Substitutions in a nanobody against a Streptomyces pyridoxamine 5'-phosphate oxidase family protein

The target is a pyridoxamine 5'-phosphate oxidase family protein from Streptomyces: MSRATAELPASTRAFLTRPYPATFTTLRRDGTPHVTPVRFTFDASTGLARVTTRAKARKARNVAAGGPADRVALCQADGFRWVTIEGRATVTDDPARLAEAVRRYIVRYRAAPPASLDLVVVEIAVDHVLSLNL

The starting nanobody (VHH), numbered sequentially rather than by an antibody scheme, is: EVQLLESGGGLVQPGGSLRLSCAASGFTSEYFLESWVRQAPGKGPEWVSAIHVGTGTTDYADSVKGRFTISRDNSKNTLYLQMNSLRAEDTAVYYCAKYGLVPGNLFYYRGQGTLVTVSS

The predicted pose of the binder on its target:
């Protein structure tokens, strides 16, 4: 459990449960940012955020290419209200971890992710949270 | 070929109960999550409930929590939805969906649905 997520305010935790998309930022090998909208889930009890994607997607390849210190960010915004979560990410296709990611996705977004070949999950150990107007 | 067959729908008065069933034919050992989704006339699909096959963990939409119960009978490979205290807004076609993973591939099957009508 990340110390940064152990005492998140109730309003921040509630905002992160809303079925809004977020922007997801990863770094290419040359240090330039790659930013796309994603759906994600966040588990405050473990401090893990999860993004499902295809293995060949740029966001997955950016995370897979880096070492364990690679940092990523998710920013969920609704007008002037926003939360950014940051942490180190890994990519896995482990069936149990994928199944957990899909279950959490369905609960949050009230919809299944599309059927997919080469599905992976980016798991983010969240260690920093910024927010405003929550 | 995998086919899902929902049954148990019908006409019921408000406050009544129905039990939906979903039988599967074909491969079933690869499913990890099973769910019910409903679609009311003129609306988009709404997730209702899910059960994790391995752990038995259940999840419900807020609109049905406390009134509906999802369960499985592993020996019959059948998914159920017990619907109690039914309301007019529960009127919808109810579909079961079963989700499977083989390494790297997420797939799912959905049945043709069973109609539930809640009216006086």
């Amino acid at each position: 459990m990340s110390r940064a997520t152990a005492e998140l305010p109730a309003s921040t935790r509630a905002f992160l449960t809303r079925p809004y998309p977020a922007t997801f930022t990863t770094l290419r090998r040359d240090g330039t940012p790659h930013v796309t909208p994603v759906r994600f889930t966040f588990d405050a009890s473990t401090g893990l955020a999860r993004v499902t994607t295809r293995a060949k997607a740029r966001k997955a390849r950016n995370v897979a290419a880096g070492g364990p210190a690679d940092r990523v960010a998710l920013c969920q915004a609704d007008g002037f209200r926003w939360v950014t979560i940051e942490g180190r990410a890994t990519v896995t296709d482990d069936p149990a971890r994928l199944a957990e990611a899909v279950r959490r996705y369905i609960v949050r977004y009230r919809a299944a992710p599309p059927a997919s070949l080469d599905l992976v999950v980016v798991e983010i150990a969240v260690d920093h949270v910024l927010s405003l107007n929550l | 070929e995998v086919q899902l067959l929902e049954s148990g729908g019908g006409l019921v008065q408000p406050g009544g109960s129905l039990r939906l069933s979903c039988a599967a034919s074909g491969f079933t050992s690869e499913y990890f999550l099973e769910s019910w989704v409903r679609q009311a006339p003129g609306k988009g699909p709404e997730w209702v409930s899910a059960i994790h096959v391995g752990t038995g963990t259940t999840d419900y939409a807020d609109s049905v929590k406390g009134r509906f119960t999802i369960s499985r009978d592993n020996s019959k490979n059948t998914l159920y939805l017990q619907m109690n205290s039914l309301r007019a807004e529960d009127t919808a076609v109810y579909y079961c969906a079963k989700y499977g993973l083989v390494p790297g591939n997420l797939f799912y099957y959905r049945g043709q649905g069973t109609l539930v009508t809640v009216s006086s």

All structures and binding effects described here come from computational prediction, and none has been measured.

Round 1 makes the substitution L106→M in the binder's CDR3, and the variant comes out behind the starting design in the prediction. Methionine keeps the position hydrophobic but trades a branched side chain for a longer, more flexible one. Neither design can be placed reliably on the target, so contacts cannot explain the difference.

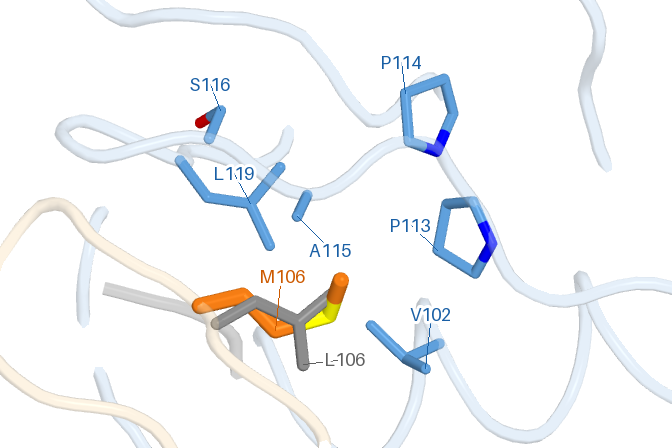
L106→M near target V102, P113 and L119, with the old side chain in gray, the new one in orange and target residues in blue. These views use one predicted model apiece and draw its polar contacts as dashes; a bond that most other predictions lack is treated as absent in the text.

Round 2 combines G104→N, N105→A and F107→L in CDR3, and the result is predicted to bind more weakly than the start. The loop gives up a flexible glycine and an aromatic ring, and its amide side chain moves back one position. The binding mode remains uncertain, and the effects of the three changes cannot be separated.

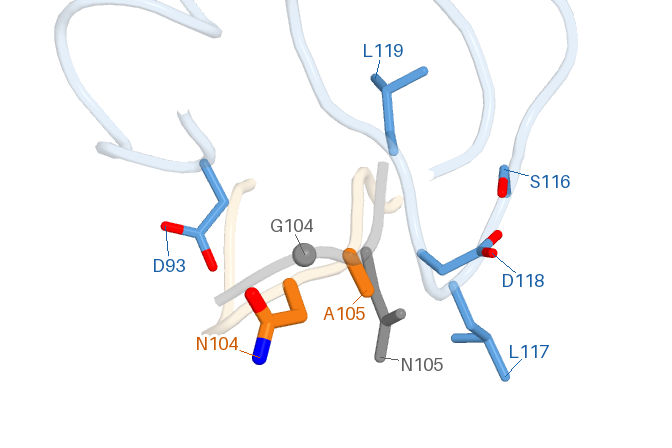
G104→N and N105→A, shown with target D93 and S116 to L119.

Round 3 tries N105→G alone, which is expected to give a weaker binder. Glycine removes a hydrogen-bonding side chain and generally loosens a loop, but there is no dependable model of the complex to show whether either matters here.

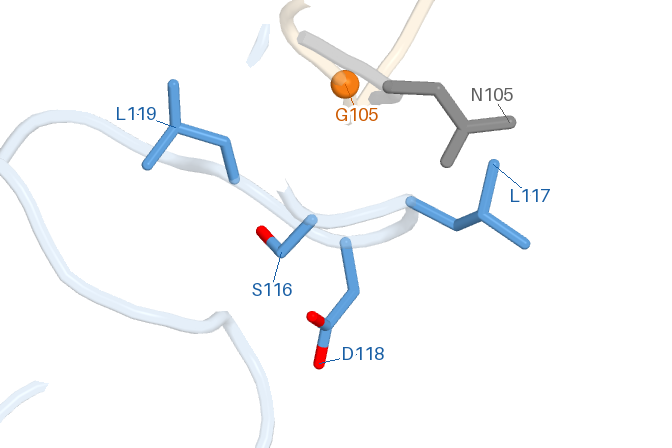
N105→G beside target S116, L117, D118 and L119.

Round 4 moves to CDR1 with L33→V, and the variant falls behind in the prediction. Valine is shorter than leucine and branches closer to the backbone. Its neighbours on the target cannot be assigned with confidence, and the starting design remains the running best.

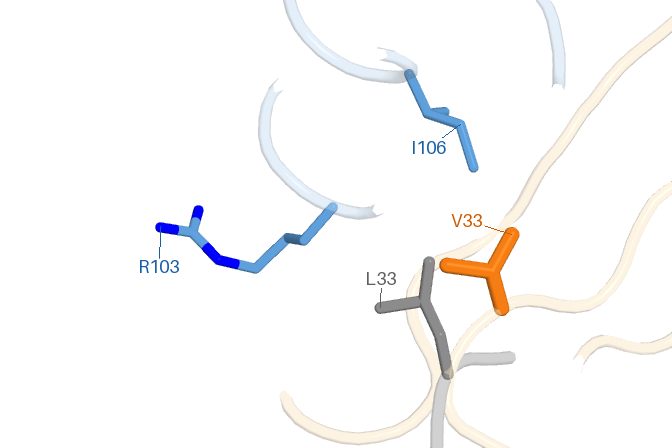
L33→V with target R103 and I106.

In round 5, L106→K is predicted to weaken binding. This puts a positive charge at a hydrophobic CDR3 position. Since methionine also does worse, the position may prefer the shape of leucine, although no trustworthy contacts are available to support that inference.

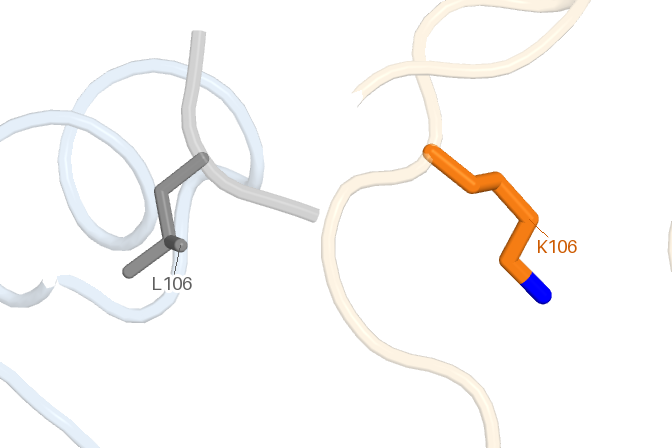
L106→K, with the old binder laid onto the new pose and no target residue close enough to draw.

Round 6 makes F32→V in CDR1, and the design is expected to be a weaker binder than the start. A large aromatic ring gives way to a small aliphatic group. With the docking unresolved, the cost could lie either at the interface or in the loop's own packing.

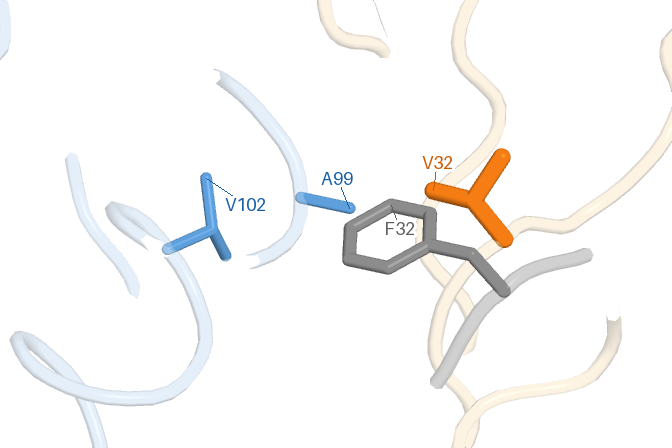
F32→V with target A99 and V102.

Round 7 tries F32→Y at the same position, and it too comes out behind in the prediction. Tyrosine keeps the ring and adds only a hydroxyl. Phenylalanine is thus preferred to both a smaller and a more polar replacement, for reasons the uncertain structures do not reveal.

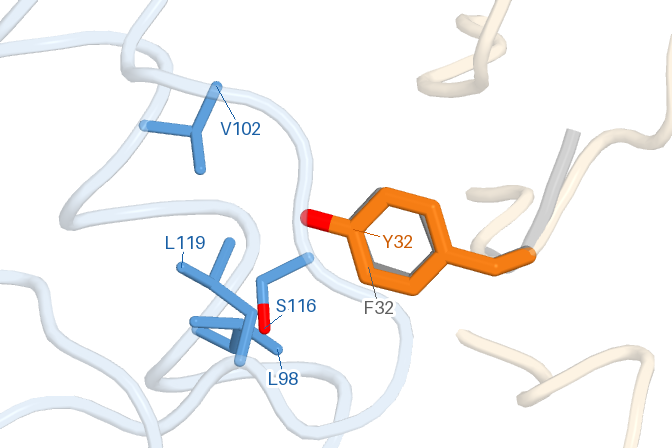
F32→Y near target L98, V102, S116 and L119, with the old binder laid onto the new pose.

Round 8 joins L33→V in CDR1 to V102→D and G104→N in CDR3, and the combination is predicted to bind more weakly. CDR3 becomes more polar and gains a negative charge. The nanobody still has no well-defined position on the target, and none of these substitutions is kept.

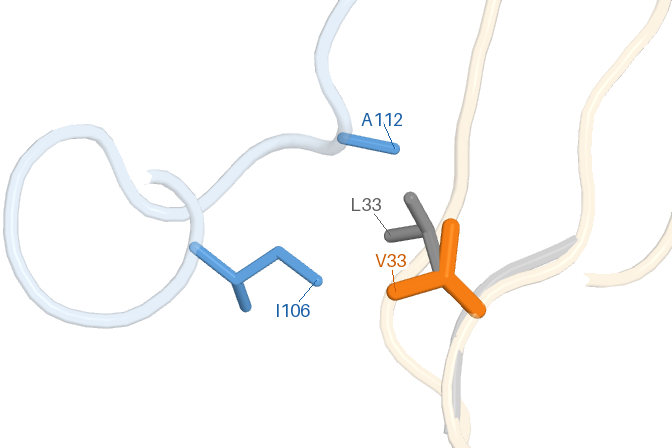
L33→V near target I106 and A112, with the old binder superimposed on the new pose.

Round 9 combines L33→V in CDR1, V53→S in CDR2 and L101→I in CDR3, and the modelled interface improves. The nanobody now takes up a credible position against a target helix. Binder V33 rests on target A99 and R103, while binder I101 lies against target P95, L98 and A99. Binder S53 makes no lasting contact.

Compact branched side chains plausibly suit this largely nonpolar helix face. However, L33→V alone does worse in round 4, so the gain appears to need at least one of its companions. All three substitutions pass into the new running best.

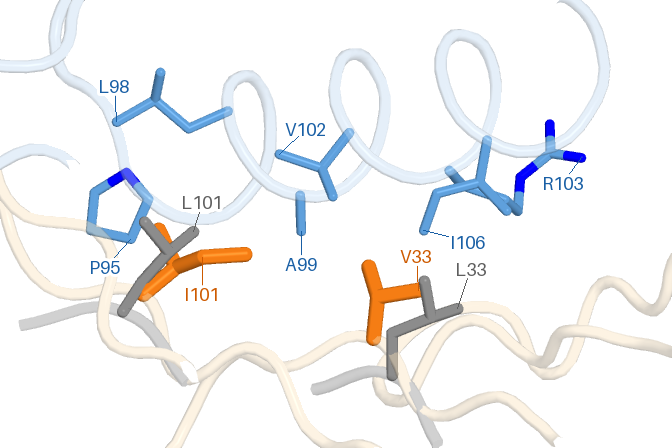
L101→I and L33→V with target P95, L98, A99, V102, R103 and I106.

Round 10 introduces Y31→R in CDR1 with N105→H and F107→H in CDR3, and the variant is expected to be a weaker binder than the running best. Beforehand, binder Y31 covers target P95 and A96, binder N105 touches target L117, and binder F107 has no consistent partner. Afterwards the complex can no longer be modelled reliably. Aromatic rings stack well on proline, so losing the tyrosine is one possible cause, but the histidines may also contribute.

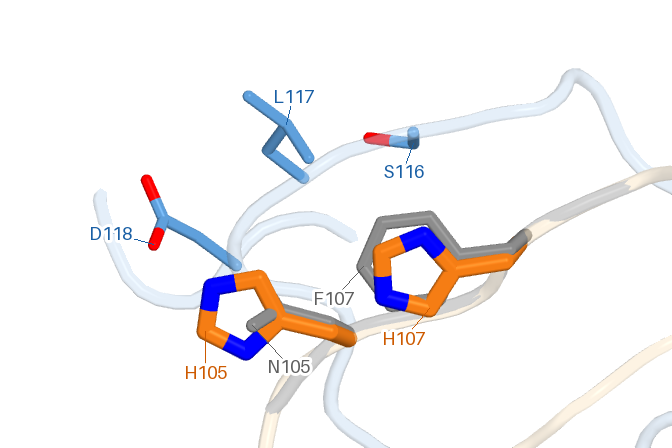
N105→H and F107→H with target S116, L117 and D118.

Round 11 makes H52→L in CDR2, and the design is predicted to bind much more tightly. The histidine lies against target A99, E100 and R103, whereas the leucine contacts A99 and R103. Since no new partner appears, the benefit probably comes from a better match: leucine can cover the alanine methyl group and the aliphatic stem of the arginine without burying polar ring nitrogens. The substitution is carried forward.

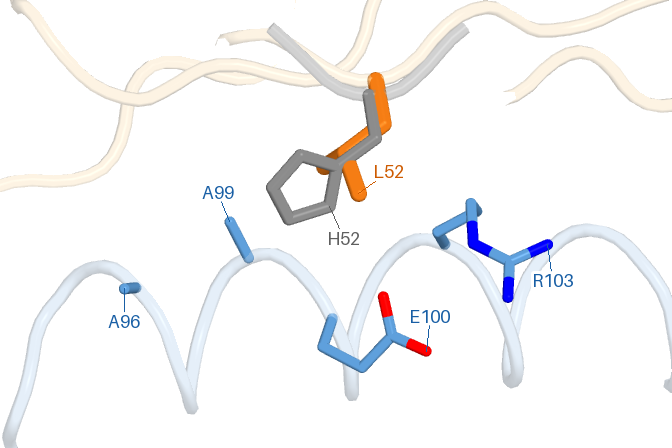
H52→L with target A96, A99, E100 and R103.

In round 12, P103→G in CDR3 comes out ahead in the prediction. The proline touches target P95, while the glycine has no stable contact. Elsewhere, binder L52 picks up target E100, binder L106 loses target A115, and binder F107 loses target L117. These contacts do not readily explain the gain, though releasing the proline's backbone constraint may let the loop settle more comfortably. This variant becomes the running best.

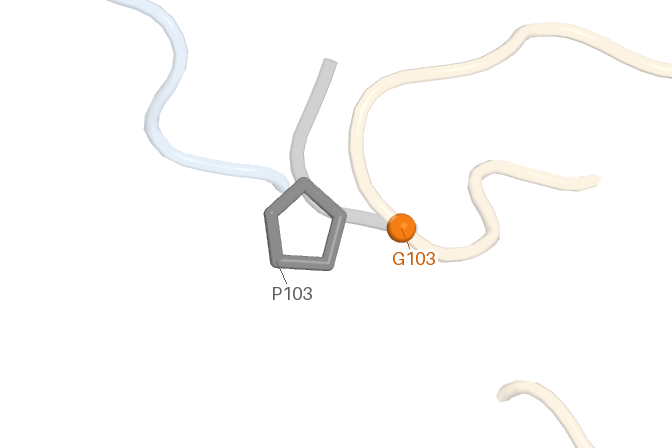
P103→G, with the old binder laid onto the new pose and no target residue within drawing range.

Round 13 tries L52→Y, and the modelled interface deteriorates sharply. Binder L52 sits against target A99, E100 and R103, but with tyrosine there is no convincing placement of the nanobody. Leucine now outperforms both histidine and tyrosine, which suggests that this spot on the helix suits a medium aliphatic side chain better than a flat ring carrying polar atoms. Leucine stays.

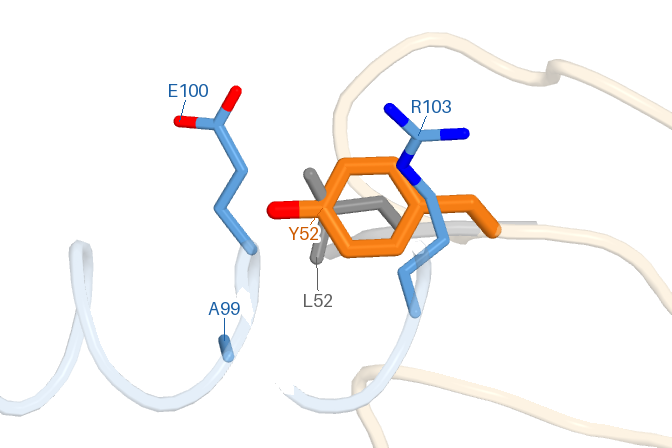
L52→Y with target A99, E100 and R103.

Round 14 makes G104→R in CDR3, and predicted binding is essentially unchanged. Binder G104 forms main-chain hydrogen bonds with the backbone of target D118 and L119. Arginine keeps these and adds packing and salt bridges with target D93 and D118. The charges are complementary, but the cost of desolvating and ordering a long side chain may cancel the benefit. The running best keeps its glycine.

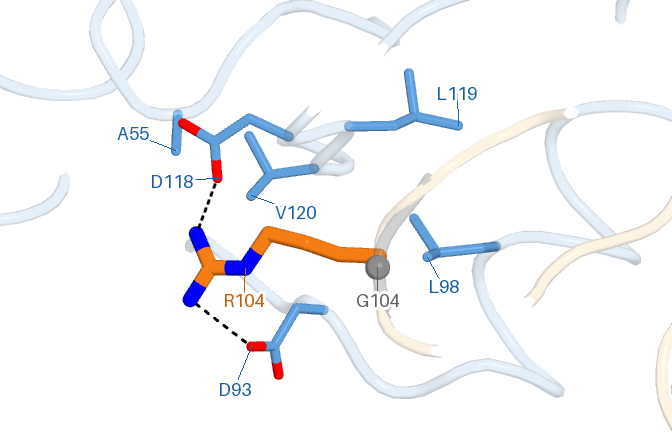
G104→R among target D93, L98, D118 and L119.

Round 15 combines Y31→D, I101→W and G104→L, and the variant comes out far behind in the prediction. All three binder positions touch the target in the running best: Y31 at P95 and A96, I101 at P95, L98 and A99, and G104 along the backbone of D118 and L119. The variant has no reliable binding mode. Aspartate may be a poor cover for a nonpolar patch, tryptophan may be too bulky, and leucine may be ill suited to acidic neighbours, but the round cannot distinguish these explanations. All three are dropped.

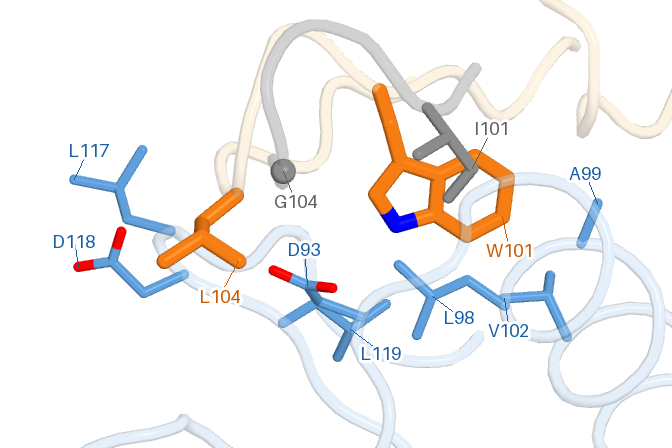
I101→W and G104→L near target D93, L98, A99, D118 and L119, with the variant laid onto the earlier design's pose.

Round 16 brings together E34→D in CDR1 with Y99→V and G104→N in CDR3, and the design is expected to be a stronger binder. Neither acidic residue at binder position 34 engages the target consistently. Binder Y99 reaches target V102, I106 and A112, while the smaller valine keeps only V102. Binder N104 retains the backbone hydrogen bond to target L119 and lies against D93 and D118, still hydrogen bonding to D118 although no longer backbone to backbone.

Nearby, binder F107 regains target L117 and binder Y108 meets target A112, while binder L106 leaves target V102 and P113. Asparagine plausibly suits the acidic patch, and valine may leave room for the loop to repack. No single substitution can take the credit, and G104→N also appears in the losing combinations of rounds 2 and 8. All three are kept.

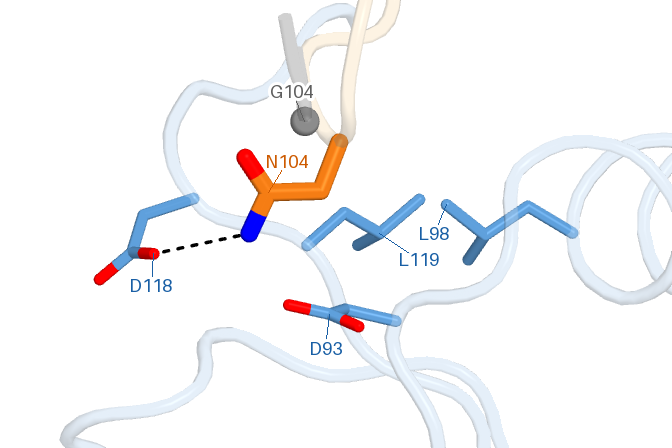
G104→N with target D93, L98, D118 and L119.

The round 16 design is the best overall, with a confidently modelled interface, and is predicted to bind much more tightly than the start. It carries L33→V, E34→D, H52→L, V53→S, Y99→V, L101→I, P103→G and G104→N, giving the sequence: EVQLLESGGGLVQPGGSLRLSCAASGFTSEYFVDSWVRQAPGKGPEWVSAILSGTGTTDYADSVKGRFTISRDNSKNTLYLQMNSLRAEDTAVYYCAKVGIVGNNLFYYRGQGTLVTVSS

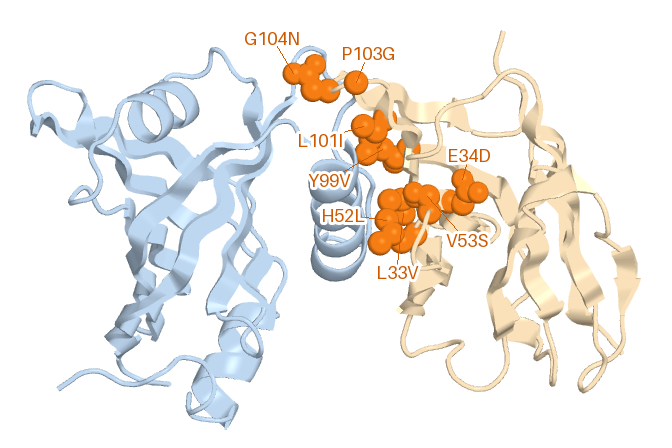
The whole final complex, with the target in pale blue, the binder in pale orange and side chains that differ from the start as orange spheres.

The predictions favor a binder that covers the target helix from P95 to V107 with mostly nonpolar side chains. Binder Y31 supplies a ring over target P95 and A96, and the aliphatic binder residues I101, V99, V33 and L52 share the face formed by target L98, A99, V102, R103 and I106. Leucine at binder position 52 has the clearest support from single substitutions. Further along, binder framework residue W47 meets target I106, V107 and R110, while target R103 receives packing from binder T57 and a salt bridge from binder D59. Those three binder residues are never varied, so their importance is inferred from the model alone.

The predictions also favor a CDR3 that hydrogen bonds along the target backbone from S116 to L119, using binder N104, N105 and L106, with the rings of binder F107 and Y108 against target L117 and A112. Glycine is preferred to proline at binder position 103, and position 104 accommodates glycine, asparagine or arginine, with no predicted reward for the added salt bridges. The changes to avoid are a polar ring at binder position 52 and, more tentatively because they are tested only in combination, a charge at 31, a bulky aromatic at 101, leucine at 104 and histidines at 105 and 107. The replacements tried for binder F32, N105 and L106 in the starting design are also disfavored, so the predictions support leaving those residues in place.